Client: How can a binder grip a patch of greasy side chains bordered by charged ones? The target is an AB hydrolase-1 domain-containing protein from unclassified Mesotoga, possibly just one domain, and the binder is a nanobody.

Target: MKNSVLAVIALLSTSLFAQDVPELYSAPVKKVQVGEIEMAYKVFGKGSPLLMIAGYGSPLESWDPYVVSALSKEFTVIVFDNRGIGRSTTSNATPSIELFAKGAADLVRTIGFEKVSVMG

Starting nanobody: QVQLQESGGGLVQAGGSLRLSCAASGITGKIILLAWYRQTPGKQRERIAIITSNGRTAYVDSVKGRFTISRDDAKNTMYLQMNSLIPEDTAVYYCNLLSVSGGSPQEFWGRGTQVTVSS

Predicted starting complex, target first:
């Protein structure tokens, strides 16, 4: 009888803790081929699509999880690792604004979106 | 045009309290969240508190339990109550607004207000 009460309390504590994890961290990482590289991304939320482009050299986890959570209530949020960052691969192509823009556009189309709003 | 104006900064003794205000005008979109940032010379601007449109709040560890963010929607004003101030809280404090207008997110900043905590 004592052991049953302790097990119930432990389970309730675990459930309450799990409910506080921001979706930026808890959403699954997905990967897709974009040209010659594999890009890692996450998609979550409801609404029109919003592509969030992190600063140079920054992985998708660098976004503030509470900002992303608030946006995910108004948008379907797409966060991703740029070429050579985090879980995305790279190539020998020379970096340029055009290359990054094409990669981001290709990611969006590949995962099933035609037009997105952009934030960065 | 959206404009944000901070006030309430100044010099305060360690252990003291200050209340910062951020008055917003010209808002035409839906407010998603409001935030306070601070910046010391030579360092990156740091977000320290947020409040979402539905009232949820979050804080960085260094201010948790001492600072409280709140908002008054009728006055379009956000507040930061700062208690138990320490010299490490000395910084320029900026208010920040994230809104959606015409289906696009937009971010706005105030000019900042200086807070100086003396020992």
């Amino acid at each position: 009888m004592k052991n049953s009460v302790l097990a119930v309390i432990a389970l309730l504590s675990t459930s309450l803790f799990a409910q506080d994890v921001p979706e930026l961290y808890s959403a699954p990482v997905k990967k897709v081929q974009v040209g010659e590289i594999e890009m890692a991304y996450k998609v979550f939320g409801k609404g029109s699509p919003l592509l969030m482009i992190a600063g140079y050299g920054s992985p998708l986890e660098s976004w503030d999880p509470y900002v992303v959570s608030a946006l995910s209530k108004e948008f379907t949020v797409i966060v991703f690792d740029n070429r050579g960052i985090g879980r995305s691969t790279t190539s020998n192509a020379t970096p340029s604004i055009e290359l990054f823009a094409k990669g981001a556009a290709d990611l969006v189309r590949t995962i099933g979106f035609e037009k997105v709003s952009v934030m960065g | 045009q959206v404009q944000l104006q901070e006030s309430g900064g100044g010099l305060v003794q360690a252990g003291g309290s200050l209340r910062l205000s951020c008055a917003a005008s010209g808002i035409t979109g839906k407010i998603i969240l409001l935030a306070w940032y601070r910046q010391t010379p030579g360092k990156q601007r740091e977000r320290i508190a947020i409040i979402t449109s539905n009232g949820r709040t979050a804080y960085v560890d260094s201010v948790k339990g001492r600072f409280t963010i709140s908002r008054d929607d009728a006055k379009n004003t956000m507040y930061l109550q700062m208690n138990s101030l320490i010299p490490e809280d000395t910084a320029v404090y900026y208010c920040n607004l994230l809104s959606v207008s015409g289906g696009s997110p937009q971010e706005f900043w105030g000019r900042g207000t200086q807070v100086t905590v003396s020992s």

Consultant: It has to cover the nonpolar surface without stranding polar groups away from water. Every structure and binding effect here comes from computation rather than measurement. Numbering runs sequentially along each chain, not by an antibody scheme.

The target offers helical Y66, V67, A70, L71 and E74, strand residues L50 and M119, and loop residues D64 and F75. The binder meets them with all three CDR loops, forming salt bridges from its K30 to E74 and from its framework R47 to D64. Each round makes replacements in the template, the best binder so far.

Client: Is G103N, in CDR3, a downgrade from the starting design?

Consultant: No, it is predicted to be a lateral move. Glycine grazes target F75 and S117. Asparagine hydrogen-bonds to target S48 and makes a backbone hydrogen bond with S117, but these may merely replace bonds to water. The template stays.

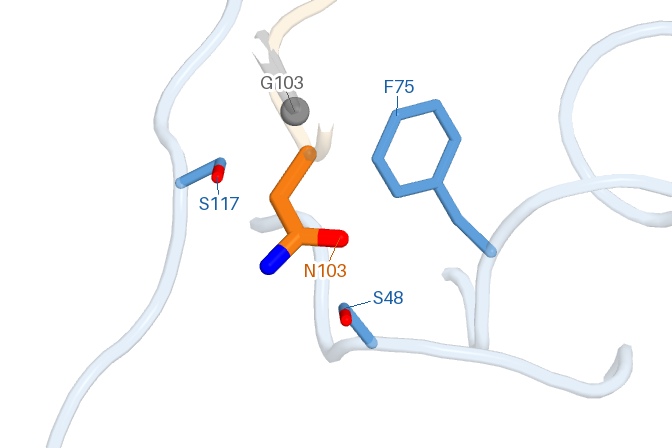
G103N is shown near target S48, F75 and S117, with the old side chain gray, the new one orange and target residues blue. Throughout, dashed lines are the polar contacts of just the one model drawn; the description keeps to bonds found in a majority of the models.

Client: Does P105V, in the same loop, improve, impair or maintain binding?

Consultant: It likely impairs it, by prediction. Proline nestles against target L50, F75 and M119, while the valine variant has no reliable placement. Both are nonpolar, so the ring's shape or its restraint on the backbone may matter.

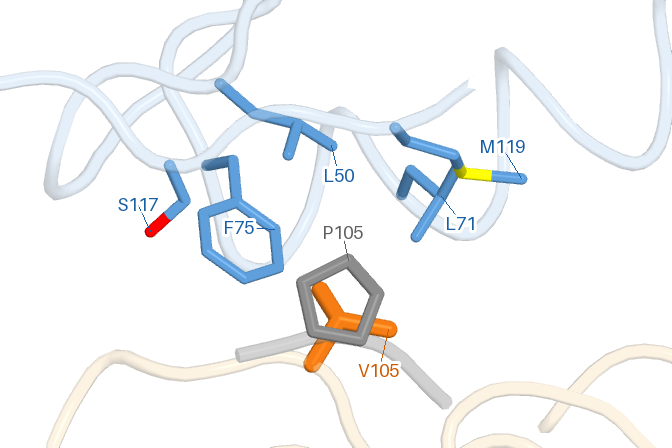
P105V is shown with target L50, L71, F75, S117 and M119.

Client: What would you expect from G103M?

Consultant: Expect weaker binding. Glycine's light touch on target F75 and S117 gives way to an uncertain complex. Since asparagine is tolerated, this spot may be unsuited to a long, greasy side chain.

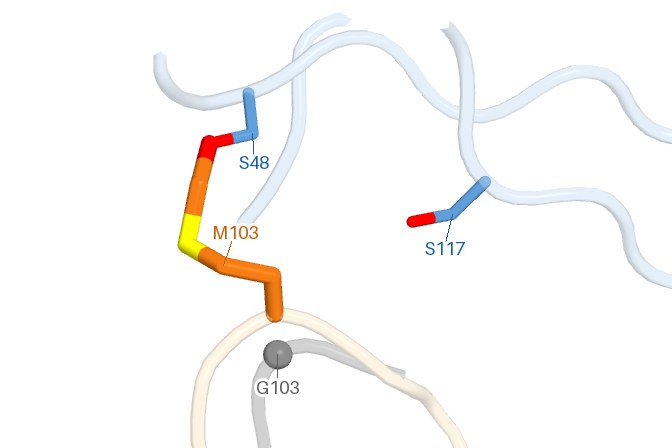
G103M is shown with target S48 and S117.

Client: Should L33D, in CDR1, count as a downgrade?

Consultant: Yes, a large predicted one. Leucine rests against target V67, and with aspartate no dependable binding arrangement emerges. Burying a charge against valine would plausibly cost water contacts with nothing in return.

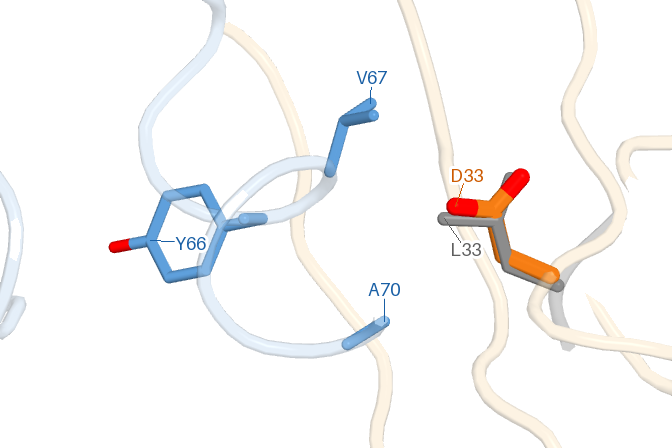
L33D is laid onto the earlier design's pose beside target Y66, V67 and A70.

Client: What is your estimate for I32F, next door?

Consultant: Predicted binding is badly impaired. Isoleucine lies against target A70 and E74, whereas the phenylalanine variant cannot be placed with confidence. A rigid ring may be too bulky against this helix.

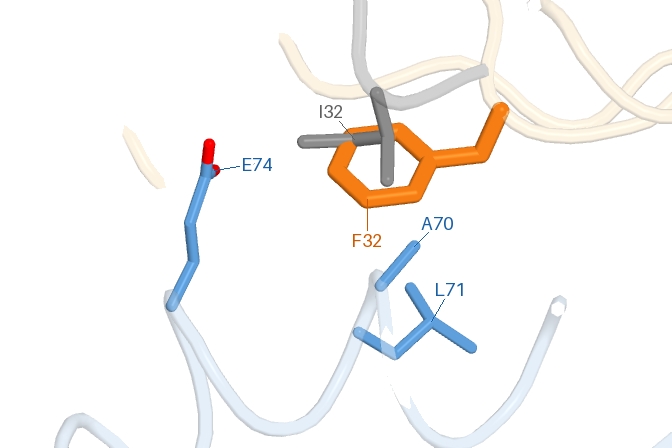
I32F is shown with target A70, L71 and E74.

Client: And if L98N is applied in CDR3?

Consultant: Expect weaker binding. Leucine contacts target L71, and asparagine leaves the pose in doubt. An amide probably makes a poor partner for that hydrocarbon surface.

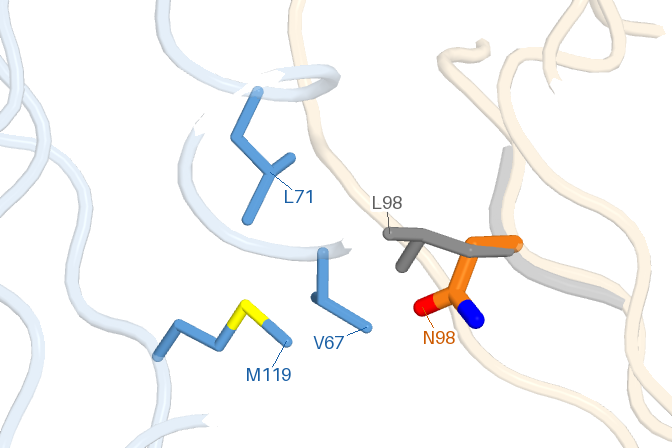
L98N is laid onto the earlier design's pose beside target V67, L71 and M119.

Client: Is L98V/P105L a step down?

Consultant: Yes, a steep one in the prediction. The original pair covers target L71, L50, F75 and M119, and the variant has no trustworthy fit. Staying nonpolar seems insufficient, though this round cannot divide the blame.

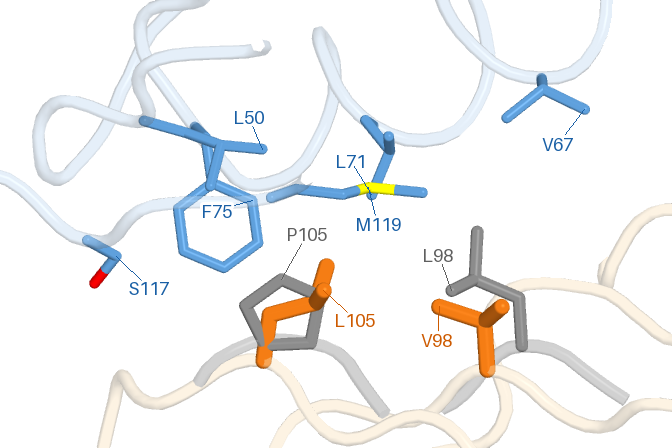
L98V/P105L is shown with target L50, V67, L71, F75, S117 and M119.

Client: How do you rate I32L?

Consultant: It is predicted to improve binding greatly. Leucine keeps the contacts with target A70 and E74 and adds L71, while binder R47 loses some packing against target D64. Branching farther from the backbone apparently lets the same volume fit deeper, without phenylalanine's bulk. I32L joins the template.

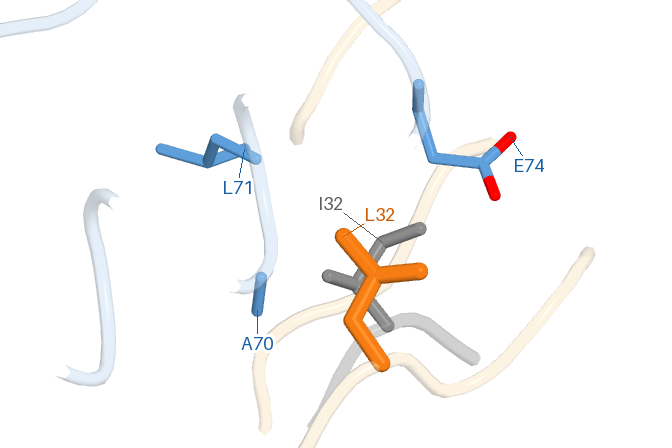
I32L is shown with target A70, L71 and E74.

Client: What happens with L98V alone?

Consultant: Expect much weaker binding. With the leucine that touches target L71 shortened, the complex becomes uncertain. Valine may be too short to fill the space, and it does harm even with binder P105 intact.

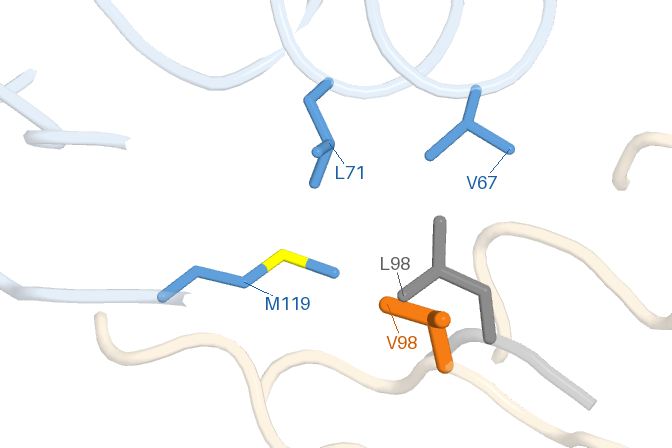
L98V is shown with target V67, L71 and M119.

Client: Is A58N, in CDR2, a downgrade?

Consultant: No, a predicted upgrade. Alanine simply touches target Y66. Asparagine keeps that contact and adds a hydrogen bond, which plausibly suits tyrosine's mix of ring and hydroxyl. The template now carries I32L/A58N.

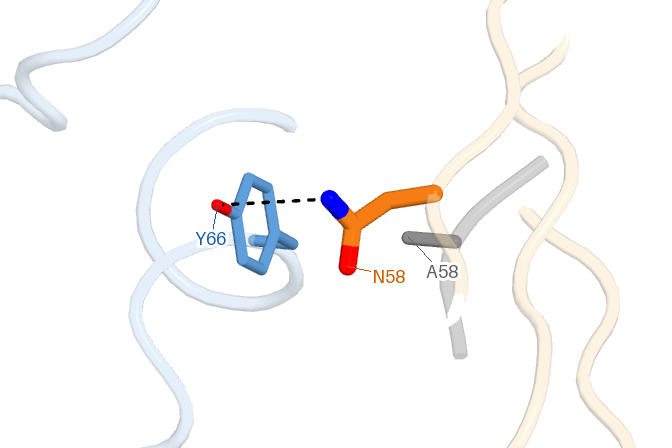
A58N is shown with target Y66.

Client: What is your estimate for T52L/V100M?

Consultant: Modelled binding is impaired. In CDR2, threonine has no steady contact, and leucine only brushes target Y66, S69 and A70. In CDR3, methionine meets target F75 as valine does. Target L71 loses binder L32 and gains binder P105, hinting at an unhelpful shift, but neither replacement can be singled out.

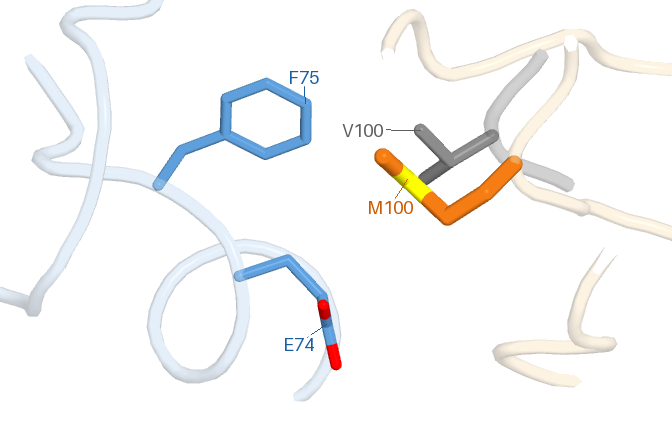
V100M is shown with target E74 and F75.

Client: What would you expect from I50V/L98F?

Consultant: Expect far weaker binding. In CDR2, valine still touches target Y66, as isoleucine does. Phenylalanine trades target L71 for V67 and M119. The ring may fit awkwardly, or the smaller valine may leave a gap; the two effects are not separated.

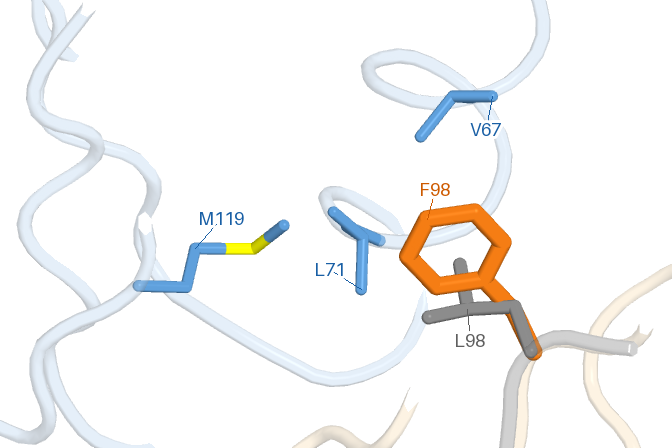
L98F is shown with target V67, L71 and M119.

Client: Does T52L/R56I, both in CDR2, set the template back?

Consultant: No, it is a predicted advance. Arginine sits near the like charge of target K73, and isoleucine removes that pairing while settling against target Y66. Leucine 52 skims target Y66 and A70, where threonine has no steady partner. Less repulsion and better cover of the tyrosine are plausible reasons, though neither replacement is isolated. Both join the template.

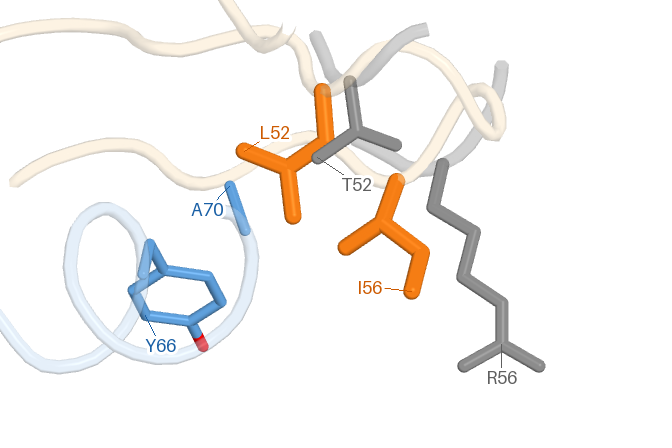
T52L/R56I is shown with target Y66 and A70.

Client: How does G103N fare on this template?

Consultant: It likely maintains predicted binding. Asparagine again swaps glycine's faint contacts for hydrogen bonds with target S48 and S117, with no clear benefit. Glycine stays.

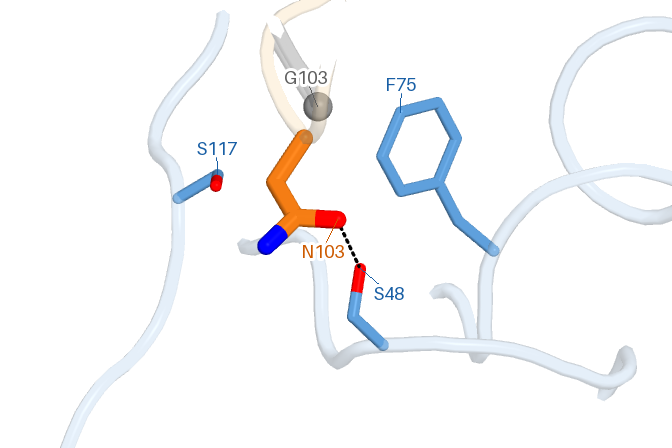
G103N is shown with target S48, F75 and S117.

Client: What should I expect from N58G?

Consultant: Expect roughly unchanged binding. Glycine gives up the hydrogen bond and scarcely reaches target Y66, so that bond looks dispensable here. Perhaps binder I56 now covers the tyrosine well enough. Asparagine stays.

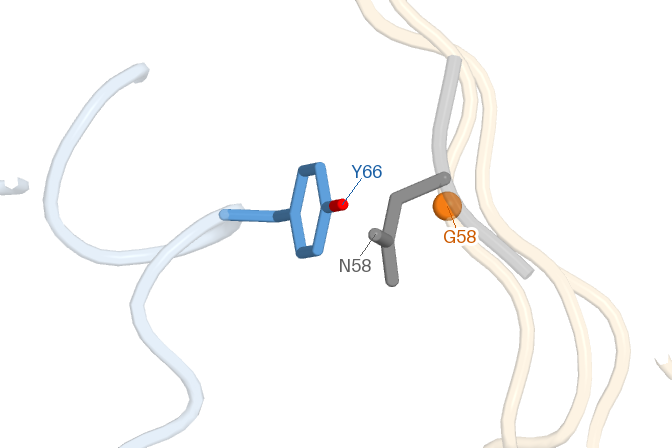
N58G is shown with target Y66.

Client: Is N54D, in CDR2, a downgrade?

Consultant: No, essentially a lateral move in the prediction. Asparagine has no steady contact, while aspartate forms a salt bridge with target K73. Water may screen the pair enough to leave little gain, and the replacement is not kept.

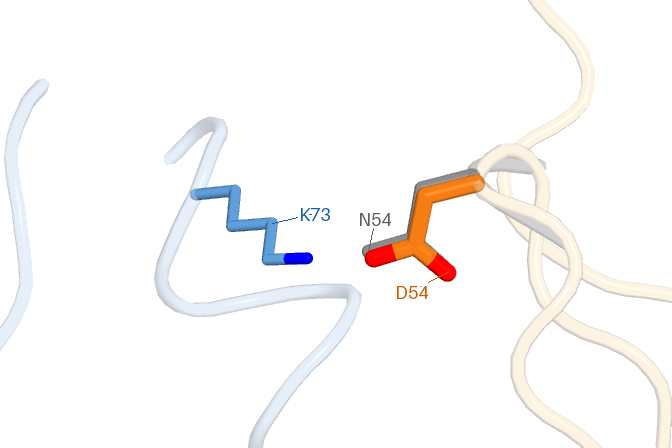
N54D is shown with target K73.

Client: Does L98I improve, impair or maintain binding?

Consultant: The prediction is that it maintains it. In this template, leucine touches target L71 and M119. Isoleucine retains only M119, which binder E107 now also meets. Given the other variants here, aliphatic volume may matter more than the particular L71 contact. Leucine stays.

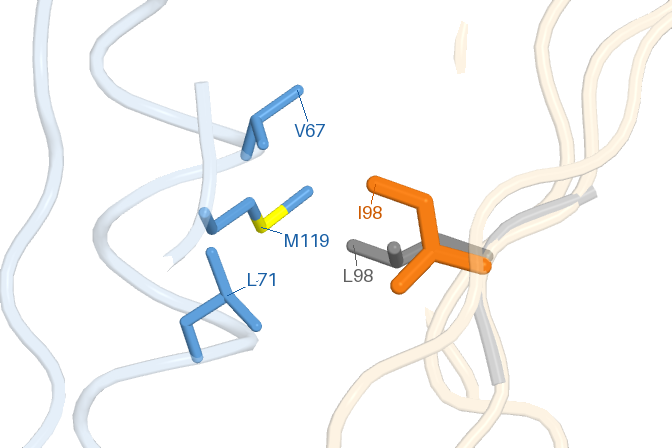
L98I is shown with target V67, L71 and M119.

Client: And with N58L applied?

Consultant: Expect much weaker binding. Asparagine's hydrogen-bonded contact with target Y66 gives way to an unreliable pose. Losing the bond cannot be the whole explanation, because glycine is tolerated. More likely, leucine's forked hydrocarbon end fits badly here.

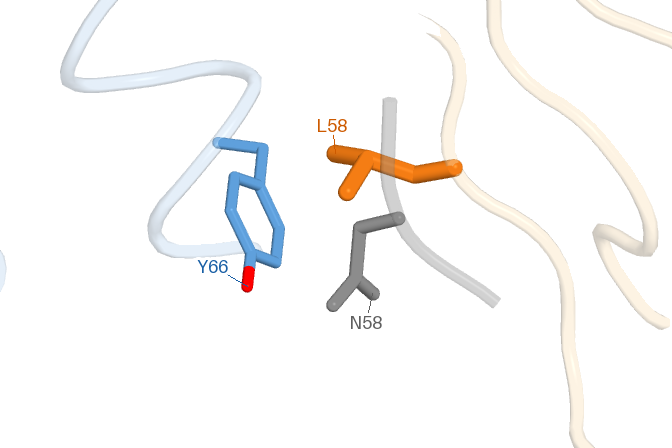
N58L is shown with target Y66.

Client: Is N54D/S99L a step down?

Consultant: No, it is predicted to be about level. Aspartate again gains the salt bridge to target K73, while CDR3 position 99 has no steady target contact as either serine or leucine. Neither replacement is carried forward.

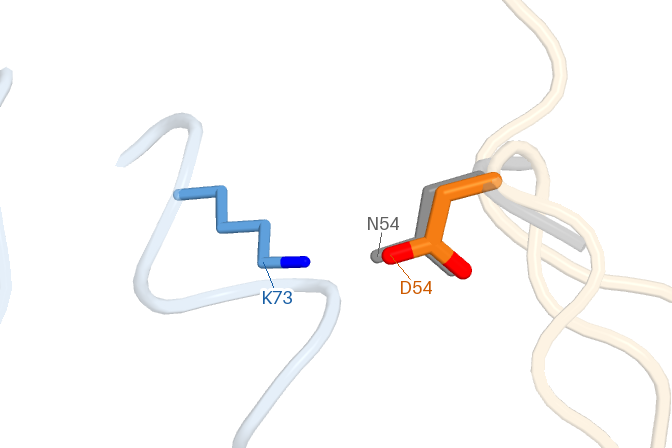
N54D is shown with target K73.

Client: Which design comes out best overall?

Consultant: The template with I32L/T52L/R56I/A58N, which has a confident modelled interface and is predicted to bind far better than the start.

Its sequence: QVQLQESGGGLVQAGGSLRLSCAASGITGKILLLAWYRQTPGKQRERIAIILSNGITNYVDSVKGRFTISRDDAKNTMYLQMNSLIPEDTAVYYCNLLSVSGGSPQEFWGRGTQVTVSS

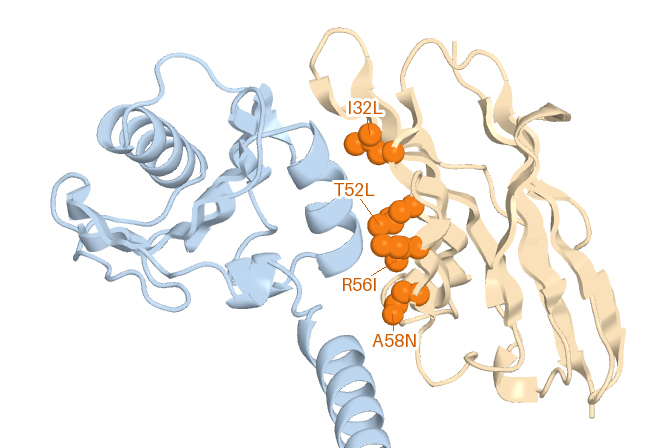
The whole final complex is shown with the target pale blue, the binder pale orange and side chains that differ from the start as orange spheres.

Client: What does this target want from a binder?

Consultant: The predictions favor closely fitted aliphatic side chains at the center. That means binder L32 against target A70, L71 and E74, binder L33 against V67, and leucine or isoleucine at binder 98 by M119. Binder P105 covers target L50, F75 and M119, with binder V100 alongside.

Around target Y66, they favor binder I50, the L52 and I56 pair, and asparagine or glycine at 58. Binder K30 and R47 retain their salt bridges to target E74 and D64, though their worth is untested. Extra polar contacts from binder 54 or 103 bring no clear gain.

On the binder, the predictions argue against phenylalanine at 32, aspartate at 33, valine or asparagine at 98, leucine at 58, methionine at 103 and valine in place of P105. Phenylalanine at 98 and a positive charge near target K73 are also suspect, on evidence from paired replacements only.